How does a binder grip a surface where greasy side chains lie among charges and exposed backbone? It has to cover the nonpolar patches without depriving polar groups of their partners. That is the problem at this site on a Bacteroidota dATP/dGTP diphosphohydrolase MazZ domain-containing protein, and our binder is a nanobody. Every structure and binding outcome here is computed, not measured.

The target: MDIIALEKERLEWSLRTFTEATPMGSLQKAKEEIREIEEDITKNIKNPVEYADAIMCIFDVAARMGISAEEVMIAYEEKLTINMKRTWKKNSNNSYSHIKS

The starting nanobody, numbered sequentially along its chain: QVQLQESGGGLVQAGGSLRLSCAASGRTSNITIMGWFRQAPGKEREFVAAVLWRNGNAYNADSVKGRFTISRDNAKNTVSLQMNSLKPEDTAVYYCAAFALIEGTGDSNTYWGQGTQVTVSS

A model of the two together, with the target as the first chain:
């Protein structure tokens, strides 16, 4: 499965279909999808669709800002490498934050 | 504020070629995507092709894939559309479009050229 190829198809469709979409508009849709994920978590629903929807919205925000899927994935790989070398501490909400040095 | 000026339209026989050009001026540093739409009489404006301004990645409508090629020249703030194997159904007014961020806000705007007529005869 090739996320770069899928994103090319998605953006072509999005540009054709949503001629007045904006980066901020896509971001608001991403927030809605995240709220739906919160609801699924609360109800113990295991449905990958809301996660896919959120991911597609974030890629659309990037594209409308002029940032390609290739660039996002390069940054993803670089950030993953950096984060694996960091020290982390648990926050009270059970998320983790890196310890700044 | 971005101003767009199209050129290159005209009359061509089916199977022929045309190259459209669009020059952007004004506050061009905020452009994120440039591209082409077209509108035939009595139809809604439809997407043809676009390019991400930063890296030149091209995106095309299915109806023109393999026949039209979009390209950009960052130094001249221009986008071009090479149209090959033209068909009568490609007849339309072709509009250049630029999607640009509005400075100092969280919004963006789409700027349009005046359009250039492409007519493909049988």
């Amino acid at each position: 499965m090739d996320i770069i190829a899928l994103e090319k198809e998605r953006l072509e469709w999005s540009l054709r279909t949503f001629t007045e979409a904006t980066p901020m508009g896509s971001l608001q849709k991403a927030k809605e999808e995240i709220r739906e994920i919160e609801e699924d978590i609360t109800k113990n629903i295991k449905n990958p669709v809301e996660y896919a929807d959120a991911i597609m919205c974030i890629f659309d925000v990037a594209a409308r800002m002029g940032i390609s899927a290739e660039e996002v994935m390069i940054a993803y790989e670089e950030k993953l490498t950096i984060n694996m070398k960091r020290t982390w501490k648990k926050n009270s909400n059970n998320s983790y934050s890196h310890i700044k040095s | 504020q971005v101003q767009l000026q199209e050129s290159g339209g005209g009359l061509v026989q089916a199977g022929g070629s045309l190259r459209l050009s669009c020059a952007a001026s004004g506050r061009t540093s905020n452009i994120t995507i440039m591209g082409w739409f077209r509108q035939a009489p009595g139809k809604e404006r439809e997407f043809v092709a676009a390019v991400l301004w930063r890296n030149g990645n091209a995106y095309n409508a299915d109806s023109v894939k393999g026949r039209f090629t979009i390209s950009r020249d960052n130094a001249k703030n221009t986008v071009s559309l090479q149209m090959n194997s033209l068909k009568p159904e490609d007849t339309a007014v072709y509009y250049c479009a630029a999607f640009a961020l509005i400075e100092g806000t969280g919004d963006s705007n789409t700027y349009w050229g005046q359009g250039t007529q492409v007519t493909v005869s049988s």

At the outset, CDR1 and CDR3 touch target R64 and M65. CDR2 and the framework lie along the target helix from K8 to R16, and CDR2 also reaches target S68, E70 and E71. We compare each mutant with the reference, the best design so far. Mutations are always in the nanobody.

## Position 54

R54N gives a predicted loss. This CDR2 arginine forms a salt bridge with target E71, and with asparagine there is no reliable pose. Losing the charge pair is a plausible cause.

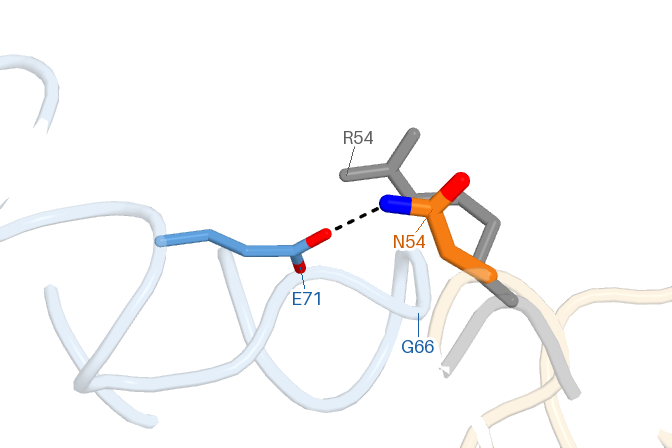
R54N near target G66 and E71, with the old side chain gray, the new one orange and target residues blue. These views use one predicted model apiece and draw its polar contacts as dashes; the text follows the consensus of the predictions, so the two can differ.

## Positions 54 and 106

R54N+G106P is predicted to boost binding and becomes the reference. N54 hydrogen-bonds to target E71 and pairs backbone to backbone with target G66. In CDR3, proline packs on target M24, which glycine only grazes. Since R54N alone is a loss, the proline makes the difference, perhaps by stiffening the loop as well as adding nonpolar contact.

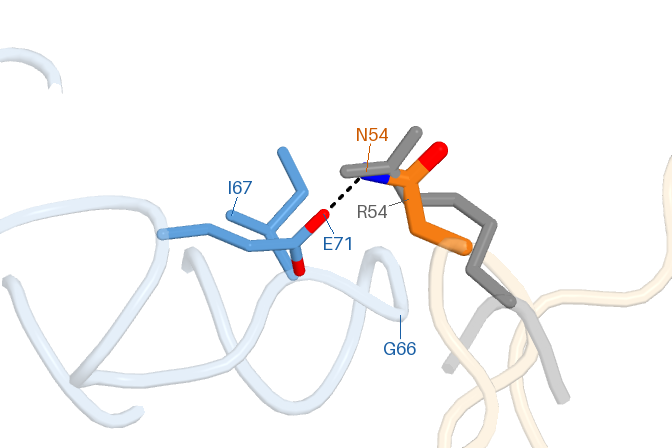
R54N with target G66, I67 and E71.

## Position 32

T32V brings a large predicted loss, with no dependable pose. In CDR1, T32 hydrogen-bonds to the backbone of target R64 and rests on target M65. Valine has nearly the same shape but no hydroxyl, which suggests that the hydrogen bond matters.

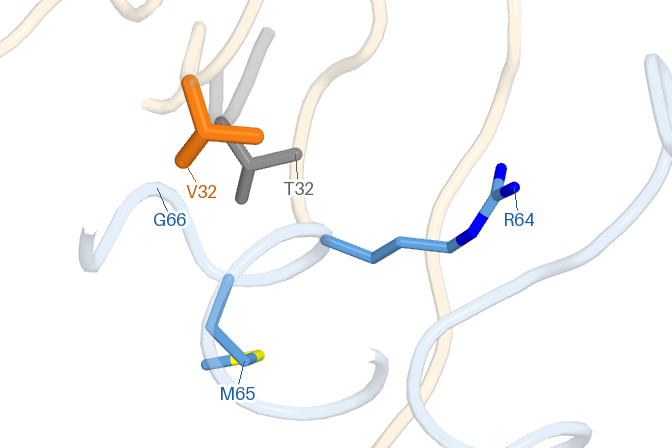
T32V with target R64, M65 and G66.

## Positions 32 and 52

T32I+L52R is a far poorer predicted binder and cannot be placed confidently. Isoleucine also lacks the hydroxyl, while arginine brings charge to CDR2 where leucine lies against target L11, A63, G66 and S68. Either could be responsible.

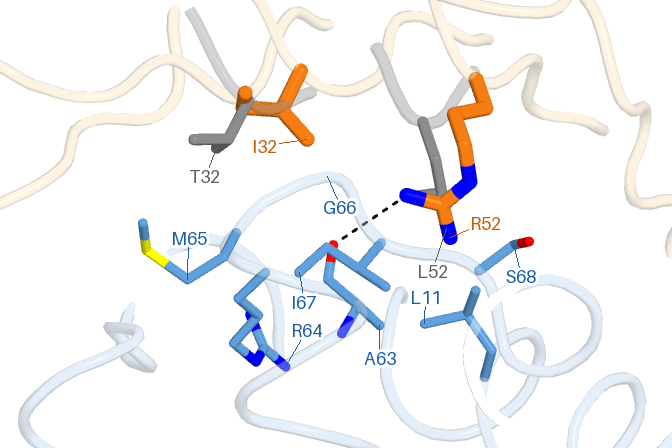
T32I+L52R with target L11 and A63 through S68.

## Positions 32 and 59

With T32W+Y59N, the modelled interaction gets much weaker and the pose is uncertain. Tryptophan replaces the small threonine, and asparagine replaces a CDR2 ring that covers target K8, L11, E12 and L15. We cannot separate their effects.

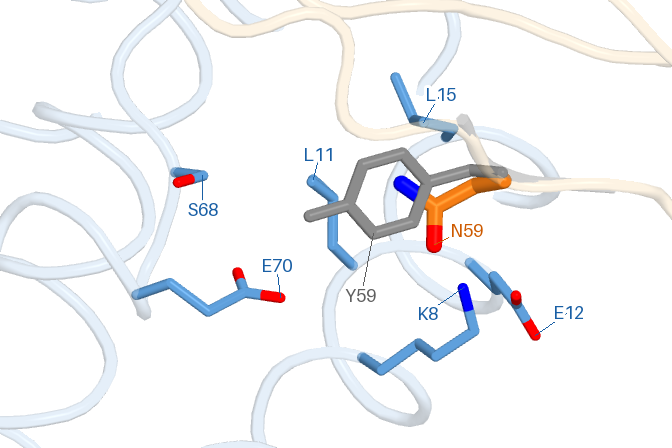
Y59N, laid onto the earlier design's pose, with target K8, L11, E12, L15, S68 and E70.

## Positions 52 and 58

L52Y+A58P is predicted to be very harmful, and no convincing pose emerges. Tyrosine may crowd the leucine's site. Proline restricts the CDR2 backbone and removes its amide hydrogen, possibly disturbing the backbone hydrogen bond from A58 to target K8.

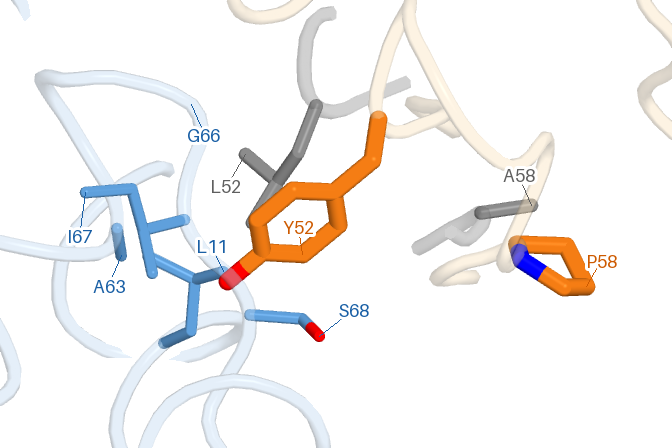
L52Y+A58P with target L11, A63, G66, I67 and S68.

## Positions 55 and 99

N55T+F99Y leaves predicted binding about the same, so the reference stays. In CDR2, T55 still touches target E71 but loses the hydrogen bonds to it and to target S68. In CDR3, the ring trades target T22 and P23 for T19, hydrogen-bonding to its backbone. Nanobody I33 and L52 lose some packing, and these changes may cancel.

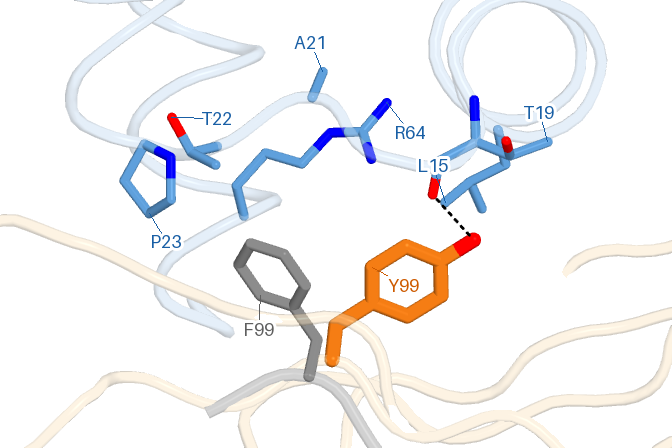
F99Y with target L15, T19, A21, T22, P23 and R64.

## Positions 33 and 59

I33R+Y59L is predicted to diminish binding sharply, leaving no trustworthy pose. I33 in CDR1 packs on target R64, so an arginine here may be repelled. The tyrosine ring goes too, which leaves the cause open.

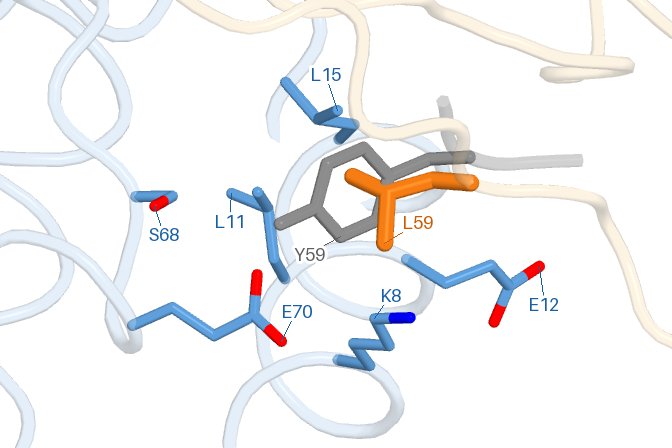
Y59L with target K8, L11, E12, L15, S68 and E70.

## Positions 55 and 59

N55R+Y59S produces a large predicted loss and an unresolved pose. Arginine might pair with target E71, but it replaces an asparagine already hydrogen-bonded there. Serine is probably too small to cover the target helix as tyrosine does.

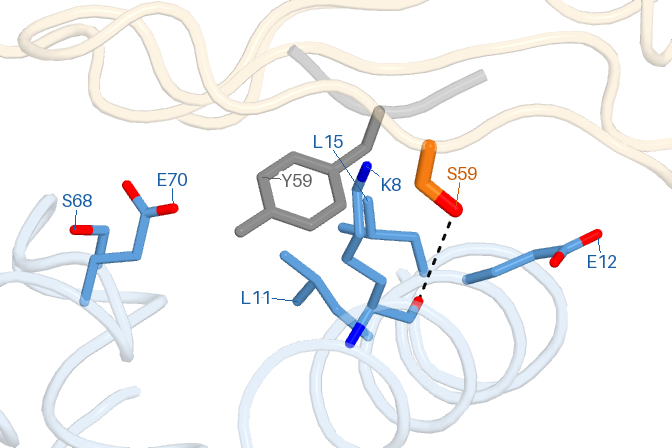
Y59S with target K8, L11, E12, L15, S68 and E70.

## Positions 99 and 110

With F99L+T110H, both in CDR3, the modelled interaction gets stronger, and we have a new reference. T110 has no lasting target contact, whereas histidine hydrogen-bonds to the backbone of target T19, E20 and A21 and packs on E20. Its longer, polar side chain seems suited to this loop. L99 leaves target T22 and P23 for R64, and the hydrogen bond to target S68 passes from nanobody N55 to N57. Neither mutation can take sole credit.

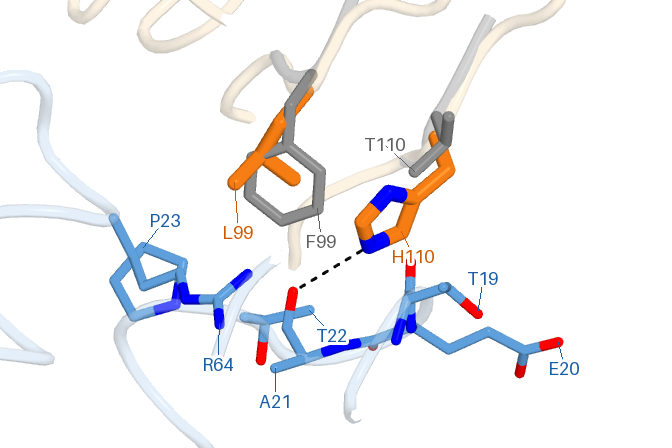
F99L+T110H with target T19 through P23 and R64.

## Positions 52 and 59

L52F+Y59L is a much poorer predicted binder. F52 keeps the leucine's partners, but L59 misses target L15, and nanobody N54 loses its backbone bond to target G66. Nanobody I33 also leaves target R64. The pair may shift how the loops sit.

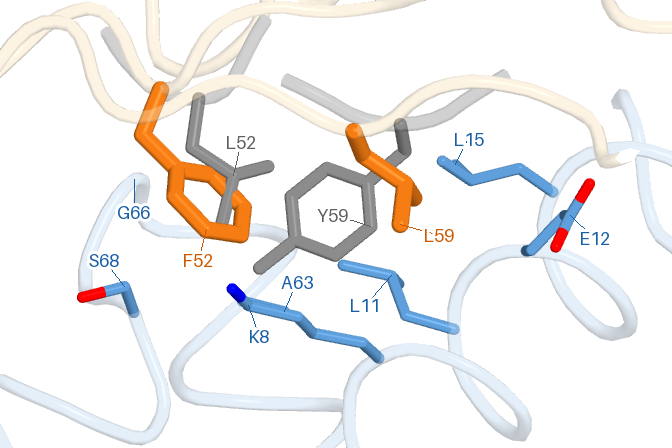
L52F+Y59L with target K8, L11, E12, L15, A63, G66 and S68.

## Position 59

Y59I yields a predicted gain and is carried forward. Isoleucine gives up target K8 but keeps L11, E12 and L15, so the aromatic ring is dispensable. Its branched shape may fit the target leucines better, although the contacts alone do not explain the gain: nanobody L52 loses target A63, and N57 loses its hydrogen bond to target S68.

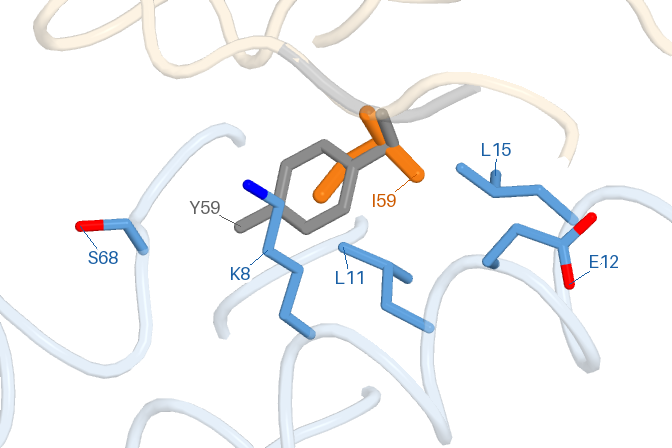
Y59I with target K8, L11, E12, L15 and S68.

## Positions 106 and 110

P106G+H110T is predicted to diminish binding. Restoring these starting residues leaves only glancing contact with target M24 and T19, and removes the histidine's hydrogen bonds. That supports the value of the pair without ranking its members.

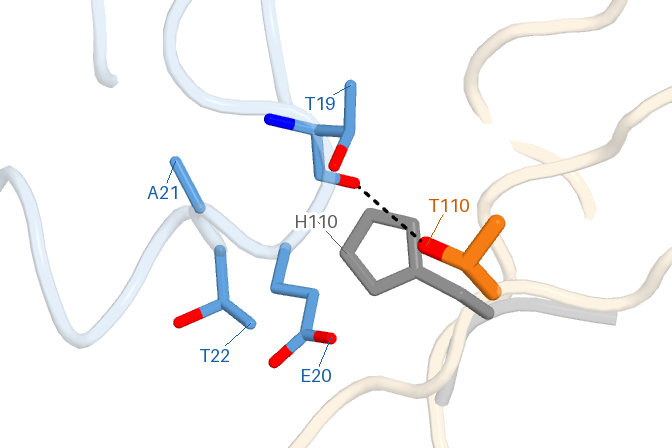
H110T with target T19, E20, A21 and T22.

## Position 33

I33F is predicted to be harmful. The ring keeps target R64 and adds target L15, while nanobody L99 picks up target P23. The contacts do not account for the loss, though the extra bulk may fit poorly.

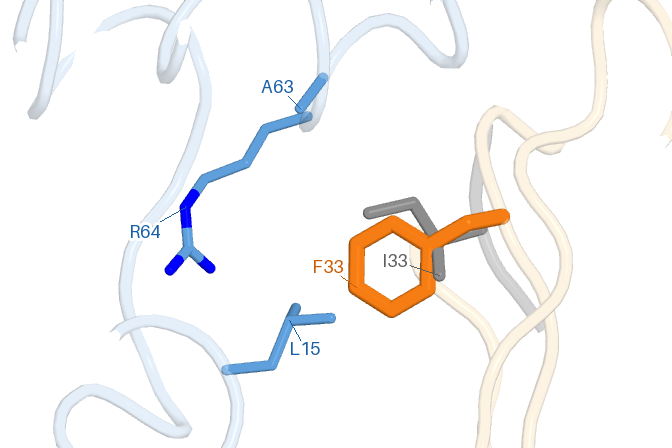
I33F with target L15, A63 and R64.

## Positions 52 and 108

For L52D+S108G, the modelled interaction is far weaker, with no credible pose. Aspartate puts a charge beside target L11, probably at a cost in lost hydration. Glycine removes a CDR3 side chain that rests on target T22 and may loosen the loop.

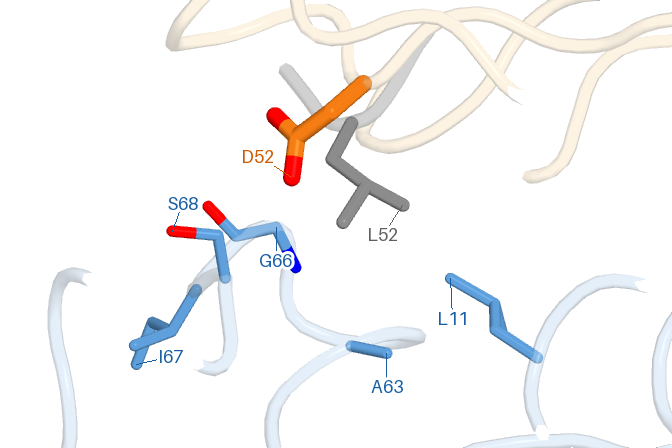
L52D with target L11, A63, G66, I67 and S68.

## Position 57

N57I is predicted to be harmless but no improvement, and we keep asparagine. Both side chains pack on target S68, so this CDR2 position apparently need not be polar.

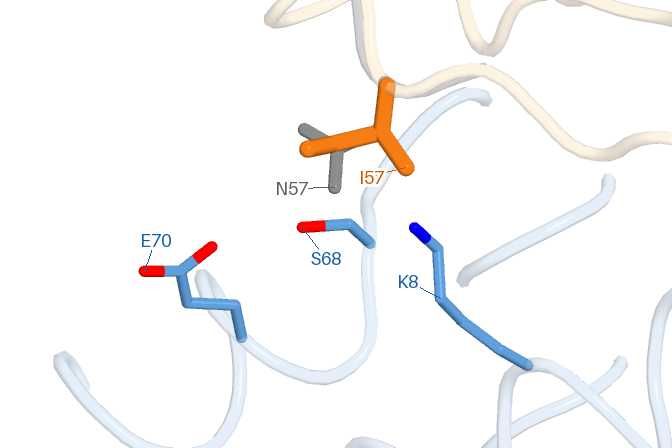
N57I with target K8, S68 and E70.

## Positions 57 and 108

N57A+S108E brings a large predicted loss. Alanine scarcely reaches target S68, while glutamate packs on target T22 and P23 without a charged partner. Either could be costly, despite new contacts from nanobody N55 to target S68 and from L101 to target P23.

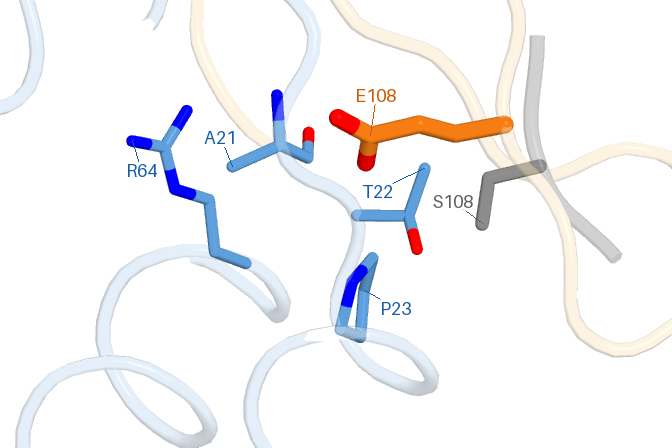
S108E with target A21, T22, P23 and R64.

## What the target asks for

The best design is R54N+Y59I+F99L+G106P+T110H. It is a far better predicted binder than the start, with moderate confidence in its modelled interface.

Its sequence: QVQLQESGGGLVQAGGSLRLSCAASGRTSNITIMGWFRQAPGKEREFVAAVLWNNGNAINADSVKGRFTISRDNAKNTVSLQMNSLKPEDTAVYYCAALALIEGTPDSNHYWGQGTQVTVSS

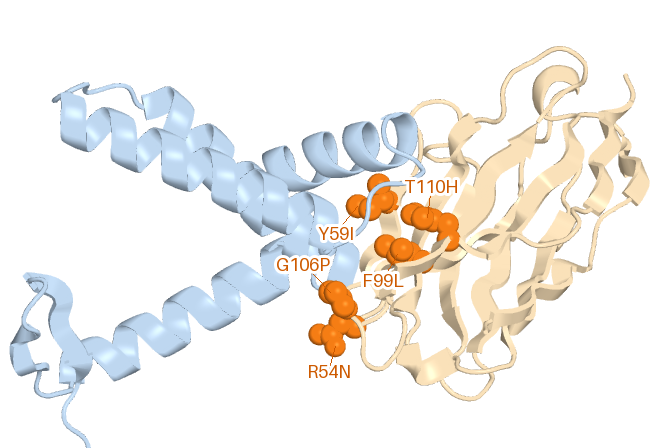
The final complex, with the target pale blue, the nanobody pale orange and side chains that differ from the start as orange spheres.

The predictions favor polar groups that meet the target's backbone: T32 at target R64, and H110 at target T19 to A21. N54 serves at target G66 and E71, but is favored over arginine only in the company of P106.

They also favor medium-sized nonpolar side chains: I59 on target L11 and L15, L52 by target L11 and G66, I33 and L99 on target R64, and P106 on target M24. Framework F37 and F47 and CDR3 L101 add packing, though no mutant tests them. Position 57 accepts asparagine or isoleucine.

The clearest things to avoid are losing the hydroxyl at 32 and placing phenylalanine at 33. Charged or aromatic residues at 52, small polar residues or leucine at 59, and glycine or glutamate at 108 also accompany large predicted losses, but only in double mutants, so those warnings are less certain.